# Substitutions in a minibinder against a BON domain-containing protein

The target is a BON domain-containing protein from Rhizobiaceae.

Target sequence: MVFKEGTFHGEVPEHFDGPHPALLETAVADALAAAGTIDPSDVAVTCEKGTVFLTGRVGSPEEIERAIAIAASVAGVKAVESKLSAG

Starting minibinder: SRRKEILKVLKKILKKHGIEAEFKDEEPPNPSKSVNVEEFKEVAKILEEDEEGRKLLKKYGLADVLAVFNRNLKKFKKLS

A model of the two together, with the target as the first chain:
């Protein structure tokens, strides 16, 4: 039976540099889904150097504005650029 | 209208907190392509800290208030 070594025990890693781009993409995608004010099914989120890119399609122009606002509110996001279309 | 109410209240609250904001006279025909995130976070913080701001957020929701702010913003100046 080779099972051992519990979880990493200790404090925060020595060189904490903030959110990794993949974690930021996940955080923004989660925020869009949790908001309940847009349908995120056809929205793609990518992150590069703290800039979040929103692409794809939502149901209305109002949903585009909400998506930008929601993404901008996520911790660690430095900029948001949208190429979302409505309809 | 919701847009006019939100912008009127925003301008009042922001000025109280040292920010002079100007908004477009008419809602733009096209949706926004981007946002100034630092201004966004500052406005959100002010709205949560201000009593009138909290009432606005309760009535319309943070996302909608910030969306109206971003879509209509013309000028944003912090007073030193």
């Amino acid at each position: 039976m080779v099972f051992k070594e519990g979880t990493f025990h200790g404090e925060v890693p020595e060189h904490f540099d903030g959110p990794h781009p993949a974690l930021l993409e996940t955080a923004v995608a989660d925020a869009l889904a949790a908001a309940g004010t847009i349908d995120p099914s056809d929205v793609a989120v990518t992150c590069e150097k703290g800039t979040v890119f929103l692409t794809g399609r939502v149901g209305s122009p109002e949903e585009i504005e909400r998506a930008i606002a929601i993404a901008a509110s996520v911790a660690g996001v430095k900029a948001v650029e949208s190429k979302l279309s409505a309809g | 209208s919701r847009r006019k109410e939100i912008l009127k209240v925003l301008k009042k609250i922001l000025k109280k907190h040292g920010i002079e904001a100007e908004f477009k006279d008419e809602e733009p025909p096209n949706p926004s392509k981007s946002v100034n995130v630092e201004e966004f976070k500052e406005v959100a913080k002010i709205l949560e800290e201000d009593e009138e701001g909290r009432k606005l957020l309760k009535k319309y929701g943070l996302a909608d208030v910030l969306a109206v702010f971003n879509r209509n913003l013309k000028k944003f100046k912090k007073l030193s």

Every structure and binding outcome described here comes from computational prediction, and none has been measured.

## The binder's loop and the helices around it

The first candidate changes P to L at position 31, in a loop of the binder, and is expected to reduce affinity sharply. In the starting design, which serves as the template, this proline rests against target I64. With leucine, no reliable binding pose emerges. Since leucine is also hydrophobic, the missing ingredient may be the proline ring, which restricts the backbone and could hold the loop in shape.

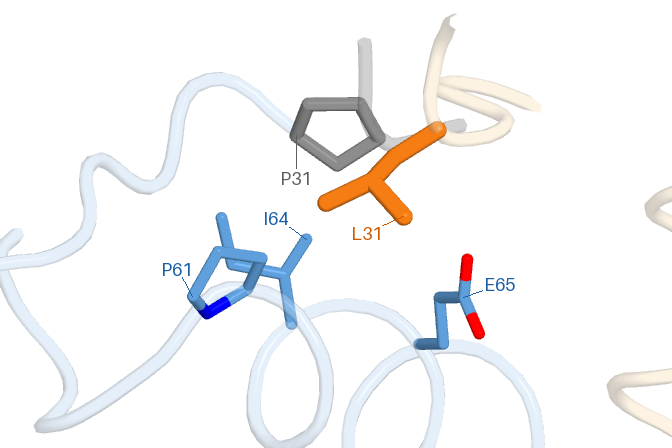
P to L at binder position 31 near target P61, I64 and E65, with the old side chain in gray, the new one in orange and target residues in blue. Throughout, dashed lines are the polar contacts of just the one model drawn; the description keeps to bonds found in a majority of the models.

In the binder's fourth helix, N to Y at position 70 is computed to be strongly unfavorable. The asparagine only grazes target E65 and I68, so there is little direct contact to lose, yet the tyrosine candidate cannot be placed on the target with any certainty. The long, rigid side chain may need more room than this spot offers.

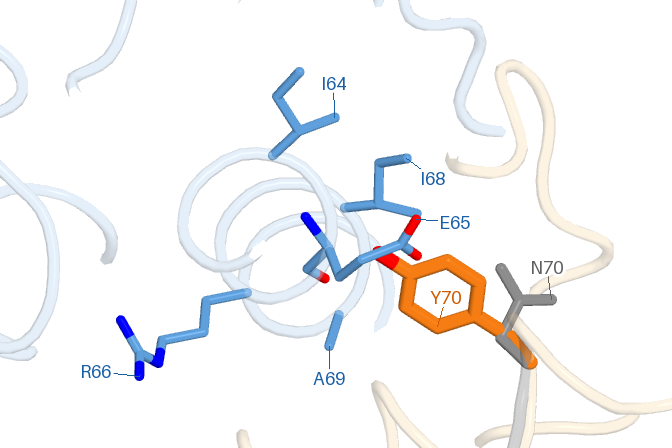
N to Y at binder position 70, laid onto the template's pose, with target I64, E65, R66, I68 and A69.

On the same helix, D to Y at position 64 is expected to reduce affinity. The aspartate forms a salt bridge with target R66, whereas the tyrosine merely brushes target E62 and R66. The likely cost is the lost charge pair, which the ring does not repay with any substantial packing.

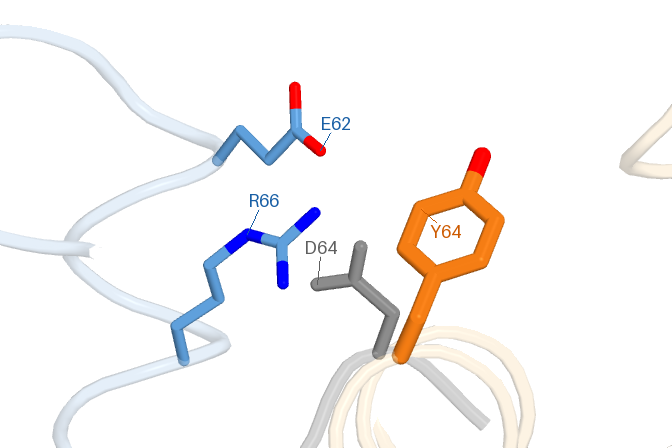
D to Y at binder position 64, beside target E62 and R66.

The next candidate combines K to Y at position 33 with V to L at position 37, and a large reduction in affinity is expected. In the template, loop residue K33 makes a backbone-to-backbone hydrogen bond with S82 on a target strand, while V37, in the second helix, lies against target K78 and A79. The candidate has no dependable pose. Tyrosine could in principle keep a backbone bond, so added bulk at either site is a plausible cause, but the two substitutions cannot be separated.

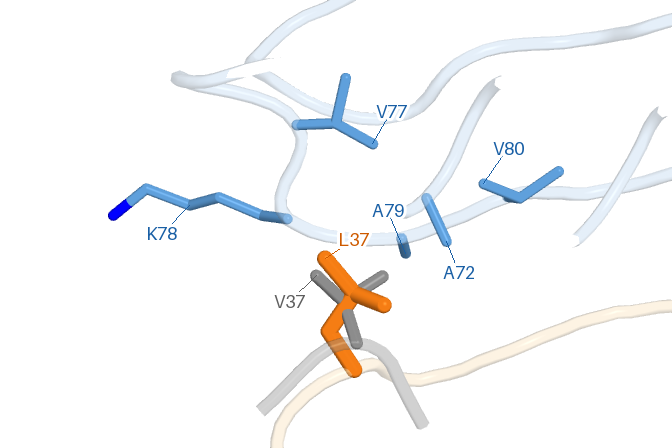
V to L at binder position 37, with target A72, V77, K78, A79 and V80.

Changing V to Y at position 35, in the loop, is computed to be highly unfavorable. The valine nestles against target I68 and V80, a hydrophobic patch where a helix meets a strand. With tyrosine, the prediction settles on no convincing complex. A compact nonpolar side chain seems to suit this patch, and a large ring could lever the loop away from it.

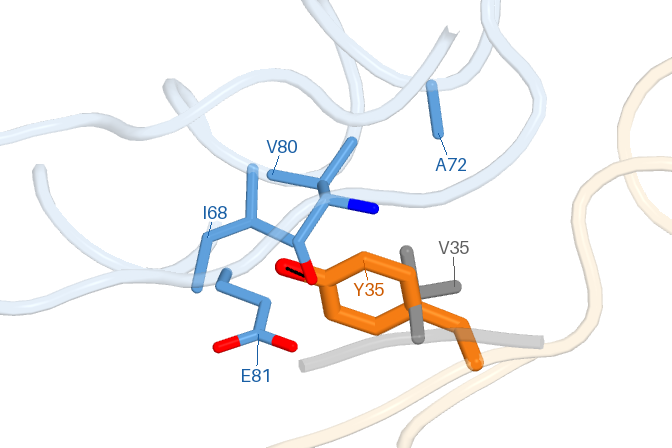
V to Y at binder position 35, among target I68, A72, V80 and E81.

Together, D to R at position 64 and A to K at position 67 are expected to reduce affinity greatly. In the template's fourth helix, D64 pairs with target R66 and A67 sits against target E65. The candidate's placement is too uncertain to read new contacts. Arginine would replace an attraction to target R66 with a repulsion, and lysine might crowd the space that alanine fills. Either or both could be responsible.

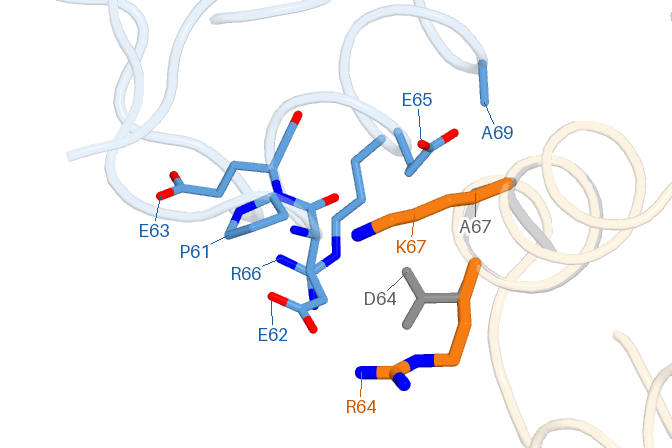
D to R at binder position 64 and A to K at position 67, laid onto the template's pose, with target P61, E62, E63, E65, R66 and A69.

Pairing P to M at position 31 with D to Y at position 64 is computed to be very unfavorable. The binder gives up both the proline against target I64 and the salt bridge to target R66, and no trustworthy pose remains. The tyrosine alone carries a milder penalty and still gives a defined complex, which suggests that the flexible methionine adds to the damage.

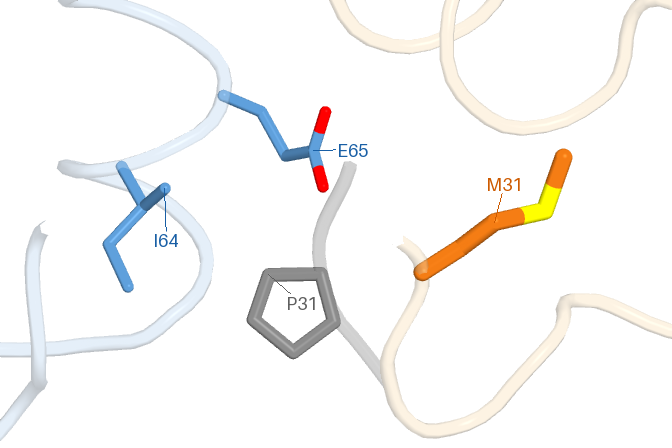
P to M at binder position 31, superposed on the template's pose beside target I64 and E65.

With P to R at position 31 alone, affinity is expected to fall steeply. An arginine might seem able to reach the nearby target E65, but there is no well-defined complex to support such a pairing. It probably makes a poor replacement for a small, rigid, nonpolar ring against target I64.

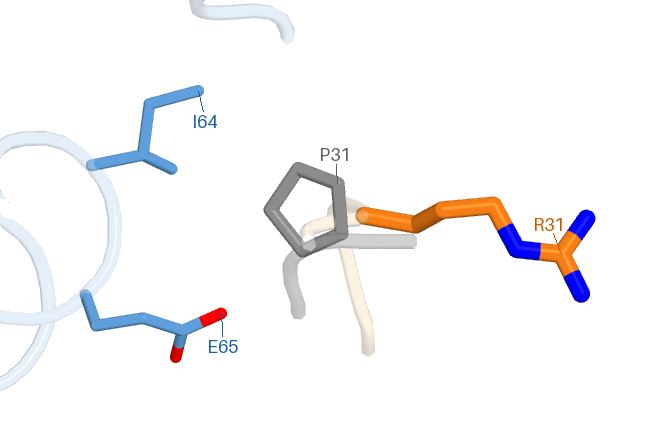
P to R at binder position 31, laid onto the template's pose, with target I64 and E65.

Another candidate takes P to Y at position 31, a substitution computed to be strongly unfavorable. Tyrosine offers a broad face that could cover target I64 in place of the proline, yet the binding mode is again unresolved. Aliphatic, charged and aromatic replacements have now each fared badly on their own, which points to proline's shape or backbone restraint as the important feature.

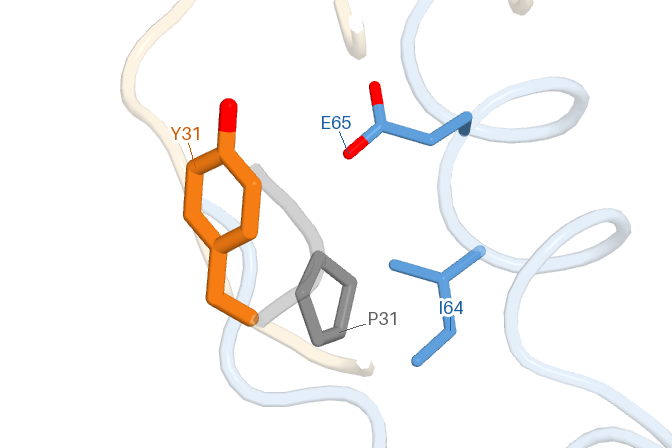
P to Y at binder position 31, next to target I64 and E65.

Combining P to N at position 31 with A to M at position 67 is expected to reduce affinity by a wide margin. The original residues touch target I64 and E65, respectively, and their replacements yield no credible pose. Losing the proline could be enough to explain this, so the result says little about methionine at position 67. The starting design is still the template.

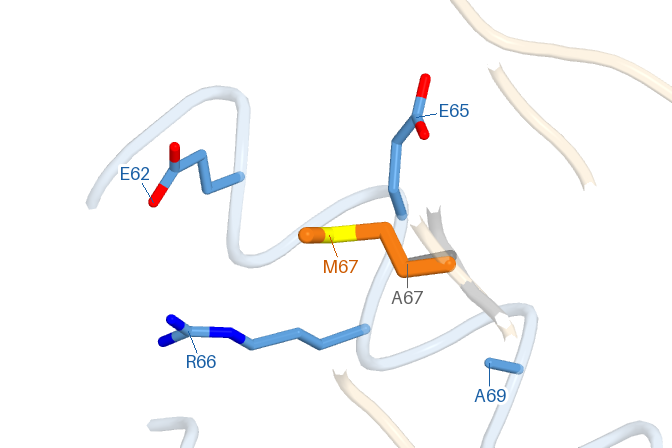
A to M at binder position 67, with target E62, E65, R66 and A69.

## The binder's second helix

Substituting F to Q at position 40 is expected to enhance affinity greatly. The phenylalanine lies across A69 and A72 on a target helix. Glutamine keeps the packing against target A69 and adds hydrogen bonds to that residue's backbone and to target S73. Although the alanines make this surface look hydrophobic, their small side chains leave the backbone accessible, and the serine is close by. An amide can engage these polar groups as a phenyl ring cannot, which probably explains the gain. This candidate becomes the template.

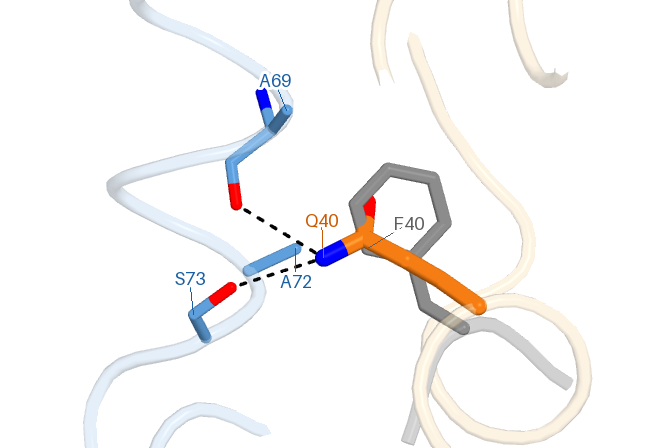
F to Q at binder position 40, facing target A69, A72 and S73.

On the new template, Q to I at position 40 is computed to be highly unfavorable. Isoleucine touches target A72 but loses the glutamine's interactions with target A69 and S73. Contacts do appear elsewhere: binder V35 reaches target A72, and binder K41 hydrogen-bonds to the backbone of target V77. They evidently do not compensate. With both phenylalanine and isoleucine well behind glutamine, hydrogen bonding looks like the main requirement here, and Q40 stays.

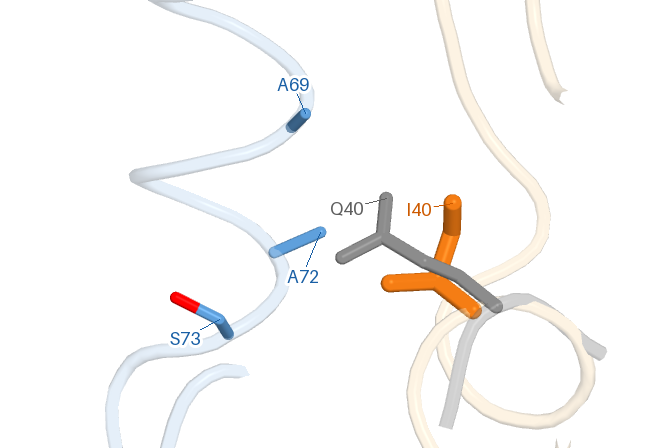
Q to I at binder position 40, with target A69, A72 and S73.

One helical turn away, V to W at position 37 is expected to reduce affinity severely. In this template the valine fits against target A72, K78 and A79, whereas the tryptophan candidate finds no reliable docking arrangement. The indole is probably too large for the site. That reading also fits the earlier candidate with leucine here, although it carries a second substitution.

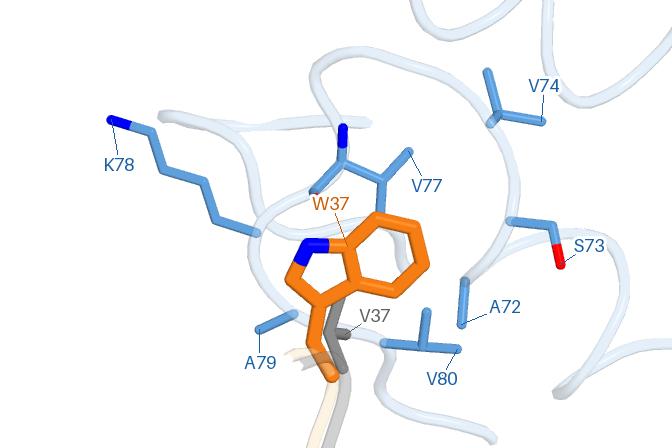
V to W at binder position 37, laid onto the template's pose, with target A72, S73, V74, V77, K78, A79 and V80.

## The binder's fourth helix

A candidate with A to D at position 63 and N to H at position 70 is computed to be favorable. Binder A63 contacts target I70; the aspartate keeps that contact, leans on target R66 and forms a hydrogen bond with T37 in a target loop. Binder N70 only skims target A69 in this template, while the histidine settles against target E65, I68 and A69.

Both positions gain contacts, so neither substitution can take the credit alone. An acidic group may be comfortable near target R66, although no salt bridge is modelled for D63. Histidine may be large enough to fill the space without the crowding suspected for tyrosine, though that substitution was made on a different template. Both changes are carried forward with Q40 as the new template.

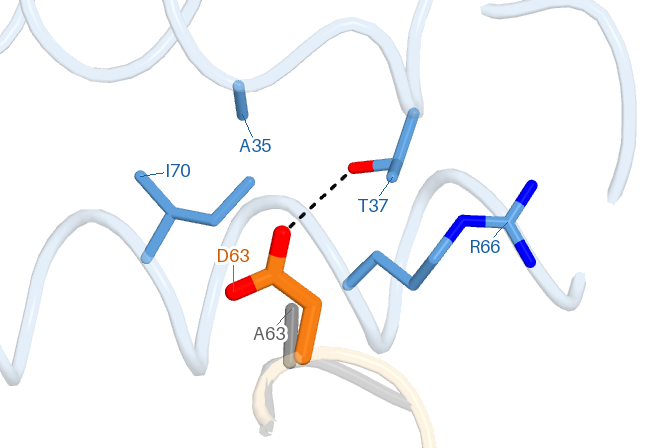
A to D at binder position 63, with target A35, T37, R66 and I70.

Changing D to E at position 64 is expected to leave affinity essentially unchanged. Aspartate and glutamate each form the salt bridge with target R66. Set beside the tyrosine result, this suggests that the negative charge matters more than the exact length of the side chain. The template keeps D64.

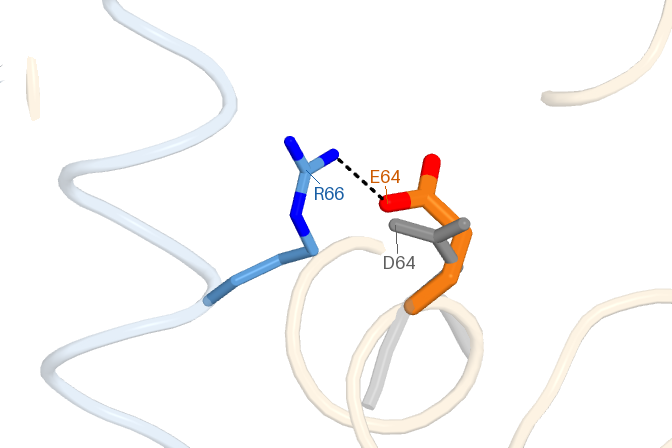
D to E at binder position 64, opposite target R66.

For A to S at position 67, the computed effect is unfavorable. The alanine sits snugly against target E65 and R66. Serine hydrogen-bonds to the backbone of both residues but retains packing only with E65, so the contacts alone do not explain the loss. One possibility is that stripping water from the hydroxyl costs more than it recovers from a helical backbone that is already hydrogen-bonded. The template retains A67.

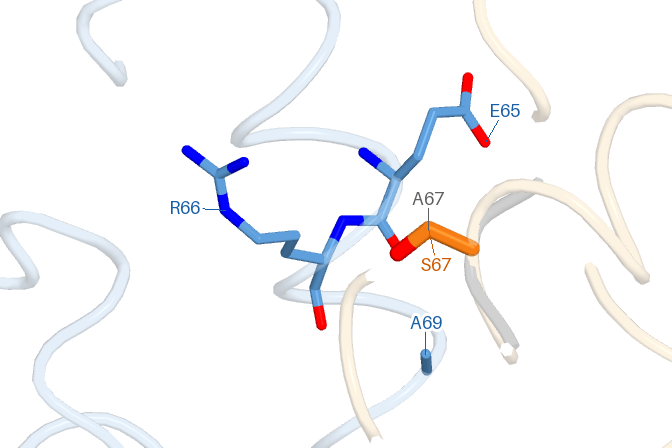
A to S at binder position 67, with target E65, R66 and A69.

## The interface as a whole

The best design carries F to Q at position 40, A to D at position 63 and N to H at position 70. Its interface is predicted with confidence, and together these substitutions are expected to enhance affinity greatly over the starting design.

Final sequence: SRRKEILKVLKKILKKHGIEAEFKDEEPPNPSKSVNVEEQKEVAKILEEDEEGRKLLKKYGLDDVLAVFHRNLKKFKKLS

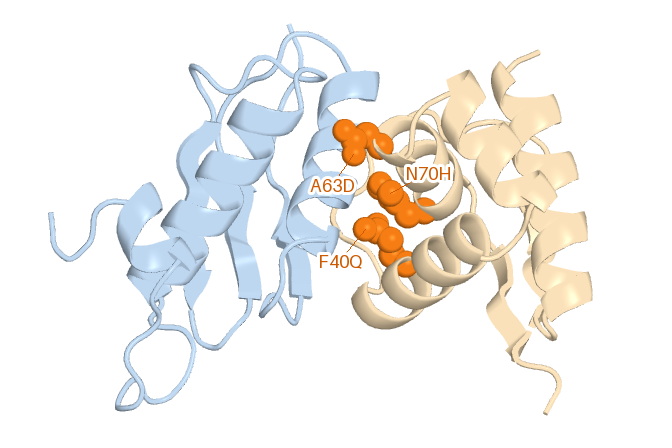
The whole final complex, with the target in pale blue, the binder in pale orange and the side chains that differ from the start as orange spheres.

In the binder's loop, the predictions favor proline at position 31 against target I64. Beside it, binder S32 hydrogen-bonds to target E65, and the backbone of binder K33 pairs with that of target S82. Compact hydrophobic side chains suit the next sites, with binder V35 on target I68 and V80, and binder V37 on target A72, K78 and A79. At position 40, the clearest predicted gain comes from glutamine, which can both pack against the target helix and hydrogen-bond to its A69 backbone and S73.

Along the fourth helix, the predictions favor an acidic residue at position 64 for target R66, with aspartate and glutamate about equal, and a small nonpolar alanine at position 67. Binder D63 and H70 are favored as a pair, the former reaching target T37 and the latter covering target E65, I68 and A69. Binder R71 adds a modelled salt bridge to target E65, though its contribution, like that of S32, is untested.

The predictions argue against replacing the loop proline, putting large aromatics at positions 35 or 37 or tyrosine at position 70, using a purely hydrophobic side chain at position 40, and removing the negative charge at position 64. They also reward new hydrogen bonds only in the right setting: a polar side chain is computed to be favorable at position 40, while even a small one is unfavorable at position 67.